The target was a bacterial PIN domain-containing protein.

Target sequence: MKLQAIMDTGPLVAALSEADKYHTWVIQPLATFQPPLLTSEAVLSETCFLLWKRRATLPIAVLFCWLNQGTIALPFHLHSETAVIGQWMKNYANVPMSLADAGLVRMSEQYPNQVILTLDGDFHIYRKPGRQIIPVIMP

Starting binder sequence: MSEEESEEERKERRKKMVRQLLKANLQLYGALDKFIEELEKELEKNPGDGEYAEGLKDLIESLKKIAEKVAKRIARYLKILRE

Modelled complex:
């Protein structure tokens, strides 16, 4: 069974922008994972901000093309998770854990056959309930 | 003489090829994105309505249309791999 990927902001920006330092690196895992790619609206918000800051209008259009085609799925719904997310962000305030990070950790808990694709070493700090290690792939 | 390929073997061979095509099209997208960005920077250095600026605008628009087709092809390959 091939693993599905939960996409963090860094790799998503890298996939959409050739100028990103990790663009070449991200191509191989993207071609290997079982679709759809999973992420959250918090990650999309961060991604759009970073792409816009780089004046990258084509990458944003492509992102929305992939969303429209069902290539990227958004299974995380913050409205139904507010208590858990709020508590985790409090527990990891010293890191700190962003809203995007918390959502991805929650998705990793809900979807056990998945790996988080990230550039952020902080995912080695976070734990799922029962202090389980979160599977990640990094450059 | 060739041996007949089972339906499952044919499906896996097709998926392997689609992954190769997906990788190639991701690389092609990157090349287009790079080139479009370079042209947009060049256009910023040459504001105006002269032939050079108009030519850059036309090329950028054409390349963006090609890049959008590549993005849709990537999405198609990902849909095939999902099955």
């Amino acid at each position: 069974m091939k693993l599905q990927a939960i996409m963090d902001t860094g790799p998503l920006v890298a996939a959409l922008s050739e100028a990103d330092k990790y663009h070449t690196w991200v191509i191989q895992p993207l071609a290997t994972f079982q679709p759809p790619l999973l992420t959250s609206e918090a990650v999309l918000s961060e991604t759009c901000f970073l792409l816009w800051k780089r004046r990258a209008t084509l990458p944003i259009a492509v992102l929305f093309c992939w969303l429209n085609q069902g290539t990227i799925a958004l299974p995380f719904h913050l409205h139904s998770e507010t208590a858990v997310i709020g508590q985790w962000m409090k527990n990891y305030a010293n890191v700190p854990m962003s809203l995007a990070d918390a959502g991805l950790v929650r998705m990793s808990e809900q979807y056990p056959n998945q790996v988080i694709l990230t550039l952020d070493g902080d995912f080695h700090i976070y734990r799922k309930p029962g202090r389980q290690i979160i599977p990640v792939i990094m450059p | 003489m060739s041996e007949e390929e089972s339906e499952e073997e044919r499906k896996e061979r097709r998926k392997k090829m689609v992954r190769q095509l997906l990788k190639a099209n991701l690389q092609l997208y990157g090349a287009l994105d790079k080139f479009i960005e370079e042209l947009e920077k060049e256009l910023e250095k040459n504001p105006g309505d002269g032939e050079y600026a108009e030519g850059l605008k036309d090329l950028i628009e054409s390349l963006k249309k090609i890049a959008e087709k590549v993005a849709k092809r990537i999405a198609r390959y990902l849909k095939i791999l999902r099955e």

All structures and outcomes described here came from a structural model and remain predictions, unchecked by experiment.

Round 1 made the changes L26K and L81V in the starting binder, and predicted affinity was severely compromised. The binder's Leu26, in its first helix, had rested against the target's Ile27 and Leu30, while Leu81, in its second helix, lay on the target's Pro35. The variant could not be placed reliably. Burying a charged lysine among hydrophobic side chains was a plausible cause, though neither change was tested alone. The starting design remained the current lead.

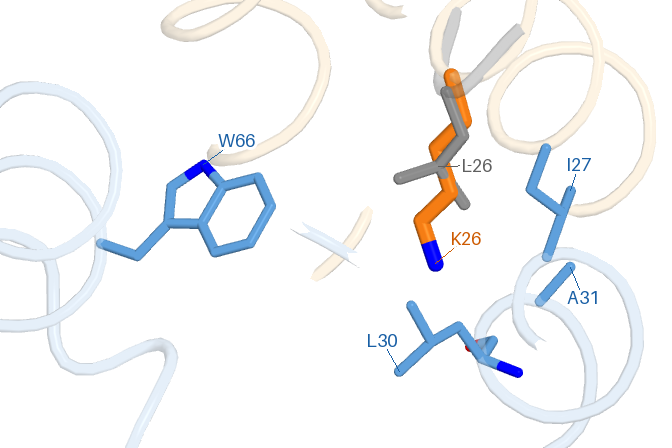
L26K laid onto the earlier pose near target Ile27 and Leu30, with the old side chain gray, the new one orange and target residues blue. Each close-up shows one of several predicted models, with close polar atoms joined by dashes; the text counts only contacts that most of the models share.

In round 2, K34I and R82M in the binder were predicted to weaken binding, and were dropped. Ile34 kept the lysine's contact with the target's Glu18 and added Ala19. Met82 still lay on the target's Pro35 and Pro36 and reached Thr71, but the arginine's hydrogen bonds with Gln34 and the Gly70 backbone disappeared. The extra nonpolar contact may not have repaid the loss of those bonds and of a positive charge near Glu18.

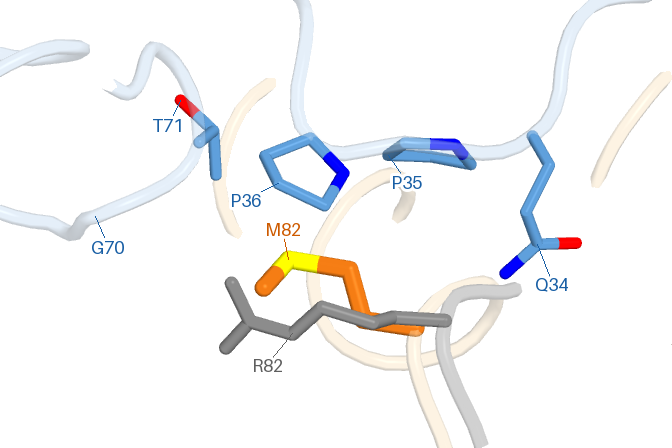
R82M beside target Gln34, Pro35, Pro36, Gly70 and Thr71.

With G30H and E40W in round 3, the modelled complex seemed far more loosely bound. The binder's Gly30 had only grazed the target's Glu18 and His23, as Glu40 had grazed Thr57. No dependable binding arrangement emerged, and both changes were discarded. Glycine lets a helix approach closely, so a histidine ring may have crowded the target, but the bulky tryptophan could also have been responsible.

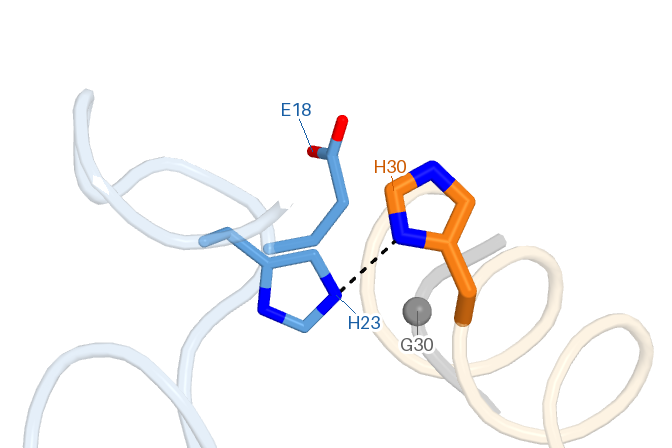
G30H beside target Glu18 and His23.

Predicted affinity for E37R, the only change in round 4, was sharply reduced. The binder's Glu37 had made only marginal contact with the target's Ala19, and the variant had no trustworthy placement. So light a contact did not explain the result, and the current lead stood.

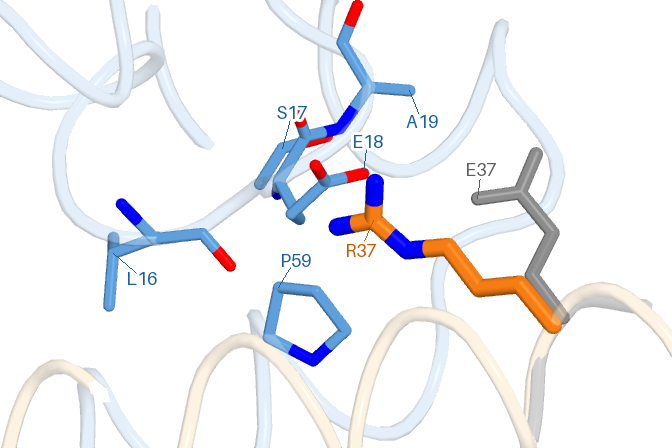
E37R laid onto the earlier pose near target Glu18 and Ala19.

Round 5 put E37L and A71I into the binder, which greatly weakened predicted binding. Position 37 was peripheral, but the binder's Ala71 had sat against the target's Val62, with a backbone hydrogen bond to Trp66. A branched isoleucine may not have fitted that close approach, although the change at 37 could have contributed. The model found no convincing complex, and neither change was kept.

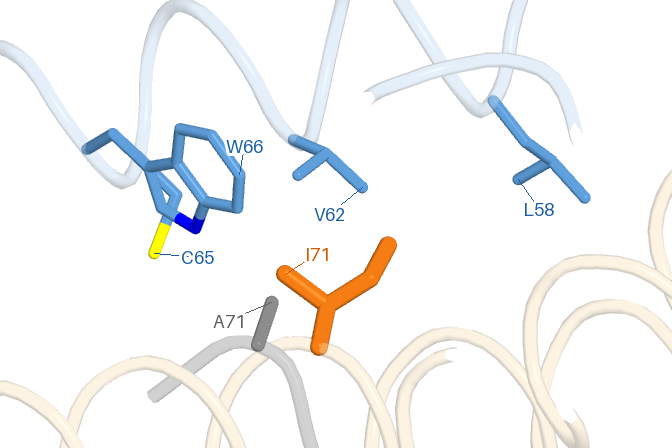
A71I beside target Val62 and Trp66.

With R19F and K79S in round 6, the computed complex seemed much looser, and the pair was rejected. The binder's Arg19 had hydrogen-bonded to the backbone of the target's Ala31 and Thr32, despite the like charge of Lys2 nearby. The binder's Lys79 had just brushed the target's Gln69. The variant's position was uncertain, but a phenylalanine side chain cannot donate those bonds, making it the likelier problem.

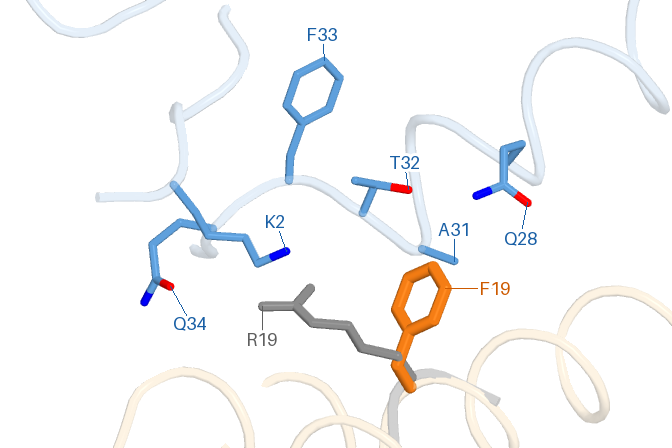
R19F laid onto the earlier pose near target Lys2, Ala31 and Thr32.

Predicted affinity for K23R with L81K, in round 7, fell steeply. The binder's Lys23 had hydrogen-bonded to the target's Gln28, and Leu81 had covered Pro35 while bonding through its backbone to Gln34. Arginine can still donate hydrogen bonds, whereas lysine is a poor substitute for leucine against a proline ring, so suspicion fell more on position 81. No reliable structure was available to check this, and the current lead stayed.

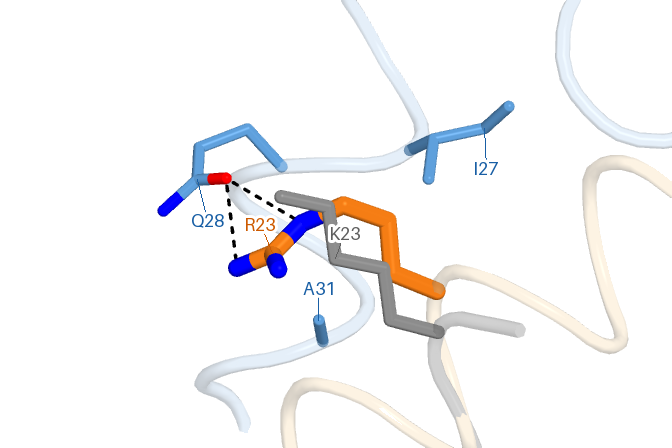
K23R beside target Ile27, Gln28 and Ala31.

In round 8, Y29I and D33R in the binder were predicted to weaken binding drastically. The binder's Tyr29 had fitted against the target's Leu16, Leu58 and Val62 and hydrogen-bonded to the Leu16 backbone, while Asp33 bonded to the Glu18 backbone. Isoleucine lacks tyrosine's reach and hydroxyl, and arginine replaces a short acceptor with a long donor. Either could explain why the variant found no settled position, and both were abandoned.

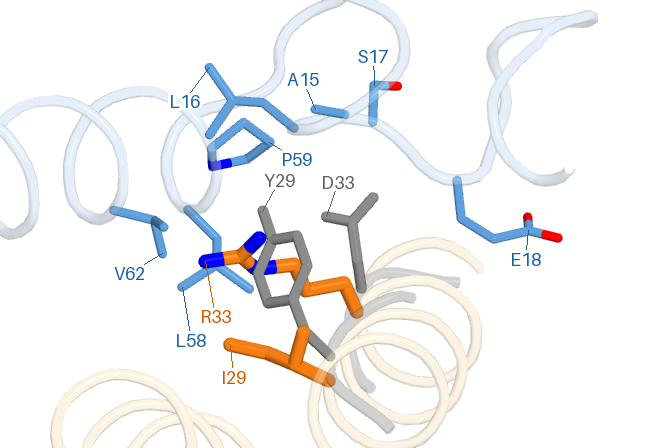
Y29I and D33R laid onto the earlier pose near target Leu16, Glu18, Leu58 and Val62.

With Q27V and A71Y in round 9, the complex was predicted to be far more loosely bound. The binder's Gln27 had leaned on the target's Ile27, which the shorter valine might not reach. Tyrosine put a large ring where the binder's Ala71 had met the target's Val62 and Trp66, again suggesting crowding. The variant could not be docked with confidence and was set aside.

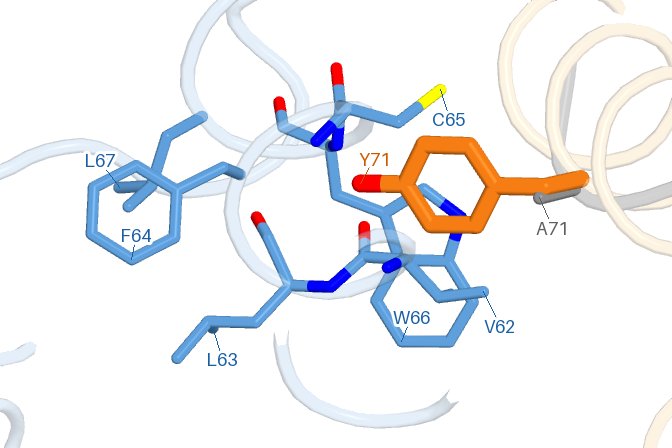
A71Y laid onto the earlier pose near target Val62, Cys65 and Trp66.

Predicted affinity for A75L, in round 10, was heavily compromised. The binder's Ala75, one turn beyond Ala71, had sat against the target's Gln69. No credible complex formed with leucine, suggesting that this stretch of helix lay too close to the target for the extra bulk. Alanine was retained.

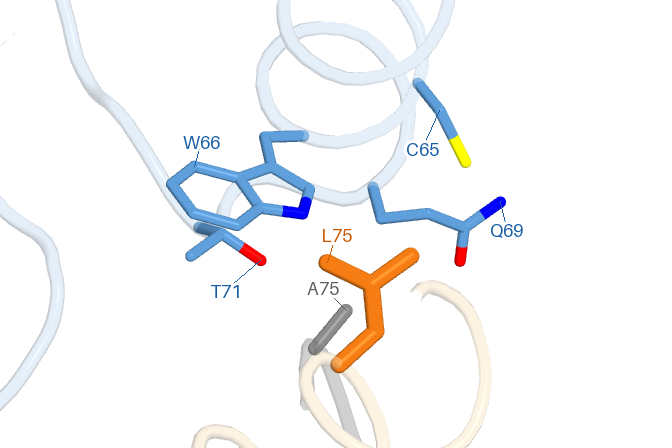
A75L beside target Trp66, Gln69 and Thr71.

In round 11, L81I in the binder strengthened predicted binding. Ile81 kept the contact with the target's Pro35 but lost the backbone hydrogen bond to Gln34. Elsewhere, the binder's Arg19 no longer sat close to the target's Lys2. Reduced repulsion or a better fit on the proline may have helped, though the contacts gave no clear explanation. This variant became the current lead.

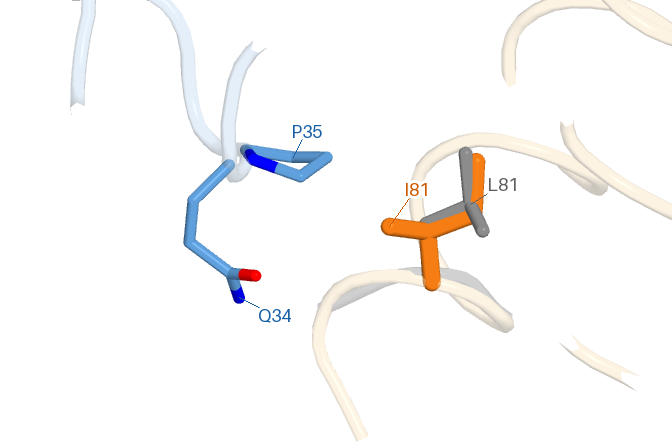
L81I beside target Gln34 and Pro35.

With L26I and E44R in round 12, the modelled complex seemed more loosely bound. Ile26 preserved the contacts with the target's Ile27 and Leu30. At binder position 44, however, a salt bridge to the target's Arg55 gave way to two arginines side by side, the likelier source of the loss. New contacts from the binder's Lys23 and Lys64 to the target's Ile27 and Thr57, respectively, evidently did not compensate, and the pair was dropped.

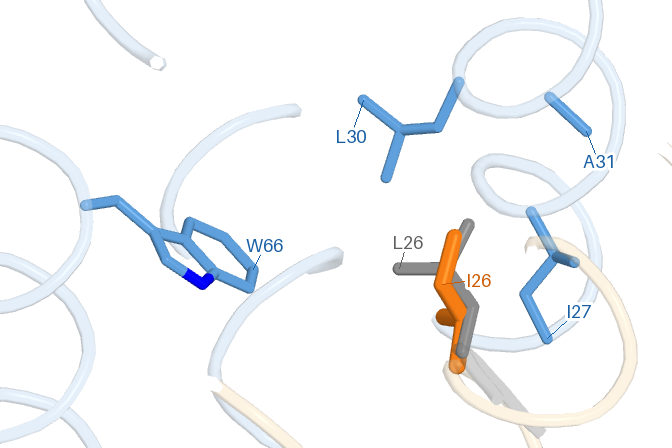
L26I beside target Ile27 and Leu30.

Predicted affinity for E37R with E68M, in round 13, was improved. The binder's Arg37 formed a salt bridge with the target's Glu18 and lay against Ala19. The binder's Glu68 had had no consistent partner, whereas Met68 spread its flexible, nonpolar chain over the target's Ala61, Val62 and Cys65. The binder's Asp33 also settled against the target's Glu18 and Leu58, while Leu78 lost touch with Thr71. Since E37R alone had fared badly in round 4, its salt bridge may have depended on Met68 or Ile81 steadying the complex. Both changes entered the current lead.

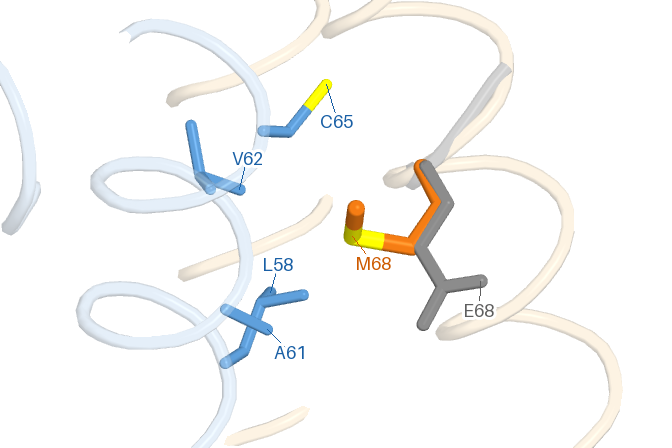
E68M beside target Ala61, Val62 and Cys65.

In round 14, E4G in the binder left predicted binding essentially as it was. This loop position near the start of the chain had no lasting contact with the target as either residue, which fitted the lack of effect. The change was not carried forward.

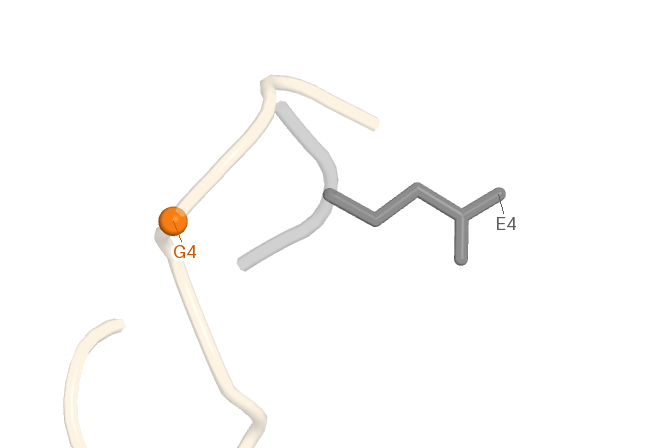
E4G, with the old binder laid onto the new pose and no target residue near enough to draw.

With L22I and I81V in round 15, the computed complex seemed about as tightly bound as the current lead. Ile22 kept the contact with the target's Ala31, Val81 stayed on Pro35, and the binder's Lys23 gained contact with the target's Ile27. Both sites appeared to accept a similar branched hydrophobic residue, which pointed further toward Lys26 as the trouble in round 1. Neither change was adopted.

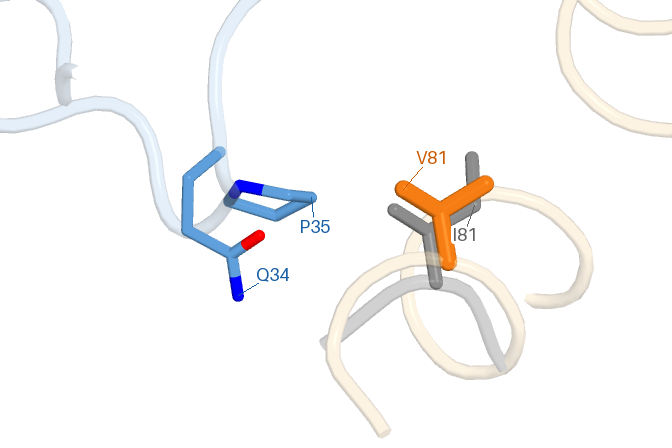
I81V beside target Gln34 and Pro35.

Predicted affinity for A71L, in round 16, was greatly diminished, and no reliable complex was obtained. This change isolated binder position 71, which faced the target's Val62 and Trp66. Together with the isoleucine and tyrosine variants, it suggested that there was room only for a small side chain. Ala71 stayed.

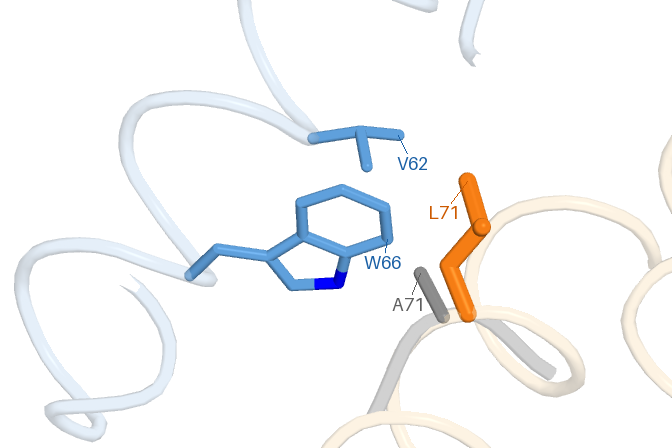
A71L beside target Val62 and Trp66.

In round 17, I66Q and I81L in the binder were predicted to weaken binding severely, and were discarded. The binder's Ile66 had made no regular contact with the target, and Leu81 restored a residue that had previously sat on the target's Pro35. The contacts did not explain why the variant could not be placed. A polar glutamine may have disturbed packing between the binder's own helices.

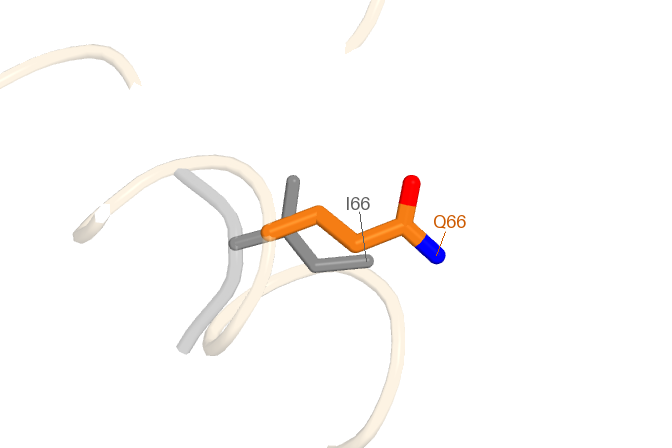
I66Q laid onto the earlier pose, with no target residue near enough to draw.

With K23L and L78F in round 18, the modelled complex seemed more tightly bound. Leu23 traded the lysine's hydrogen bond to the target's Gln28 for nonpolar contact with Ile27 and Gln28. The binder's Leu78 had touched only the target's Pro35, but the larger Phe78 ring also reached Leu37 and Thr71. The binder's Lys72 lost contact with the target's Cys65. Broader hydrophobic coverage probably explained the gain, though it could not be assigned to either change, and both were kept.

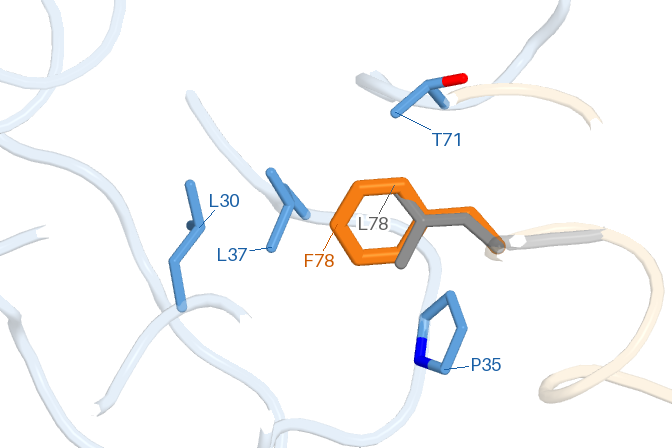
L78F beside target Leu30, Pro35, Leu37 and Thr71.

That variant was the best overall. It carried K23L, E37R, E68M, L78F and L81I, had a confidently modelled interface, and was predicted to bind far better than the starting design.

Final binder sequence: MSEEESEEERKERRKKMVRQLLLANLQLYGALDKFIRELEKELEKNPGDGEYAEGLKDLIESLKKIAMKVAKRIARYFKIIRE

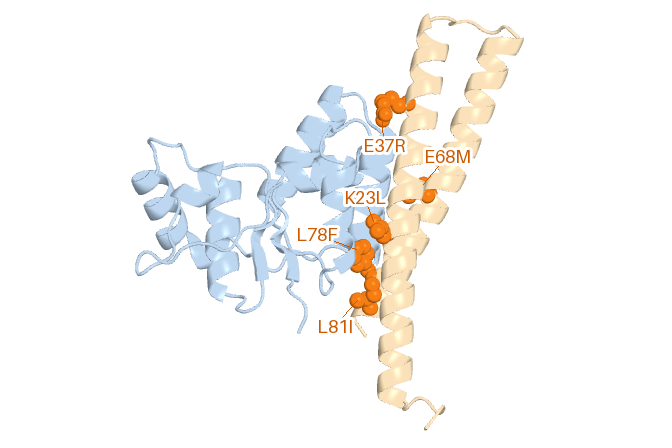
The final complex, with the target pale blue, the binder pale orange and side chains that differ from the start as orange spheres.

Overall, the predictions favored a largely hydrophobic face across both binder helices. On the first, aliphatic residues at 22, 23 and 26 covered the target's Ile27, Leu30 and Ala31, and Tyr29 met Leu16, Leu58 and Val62. On the second, they favored methionine at 68 over the target's Ala61, Val62 and Cys65, small alanines at 71 and 75, an aromatic ring at 78 by Pro35 and Leu37, and isoleucine or valine at 81 on Pro35.

Around that face, the favored designs kept the binder's Arg19 and Asp33 bonded to the target's backbone, even though Arg19 ended up near the target's Lys2 again. They also retained Arg82 by the target's Pro35 and Pro36, and paired Arg37 with Glu18, a change that helped only alongside others, if at all. The predictions argued most directly against bulk at binder positions 71 and 75. More tentatively, they disfavored lysine at 26 or 81, a large residue at 30, a positive charge facing the target's Arg55, and a polar replacement for the binder's Ile66.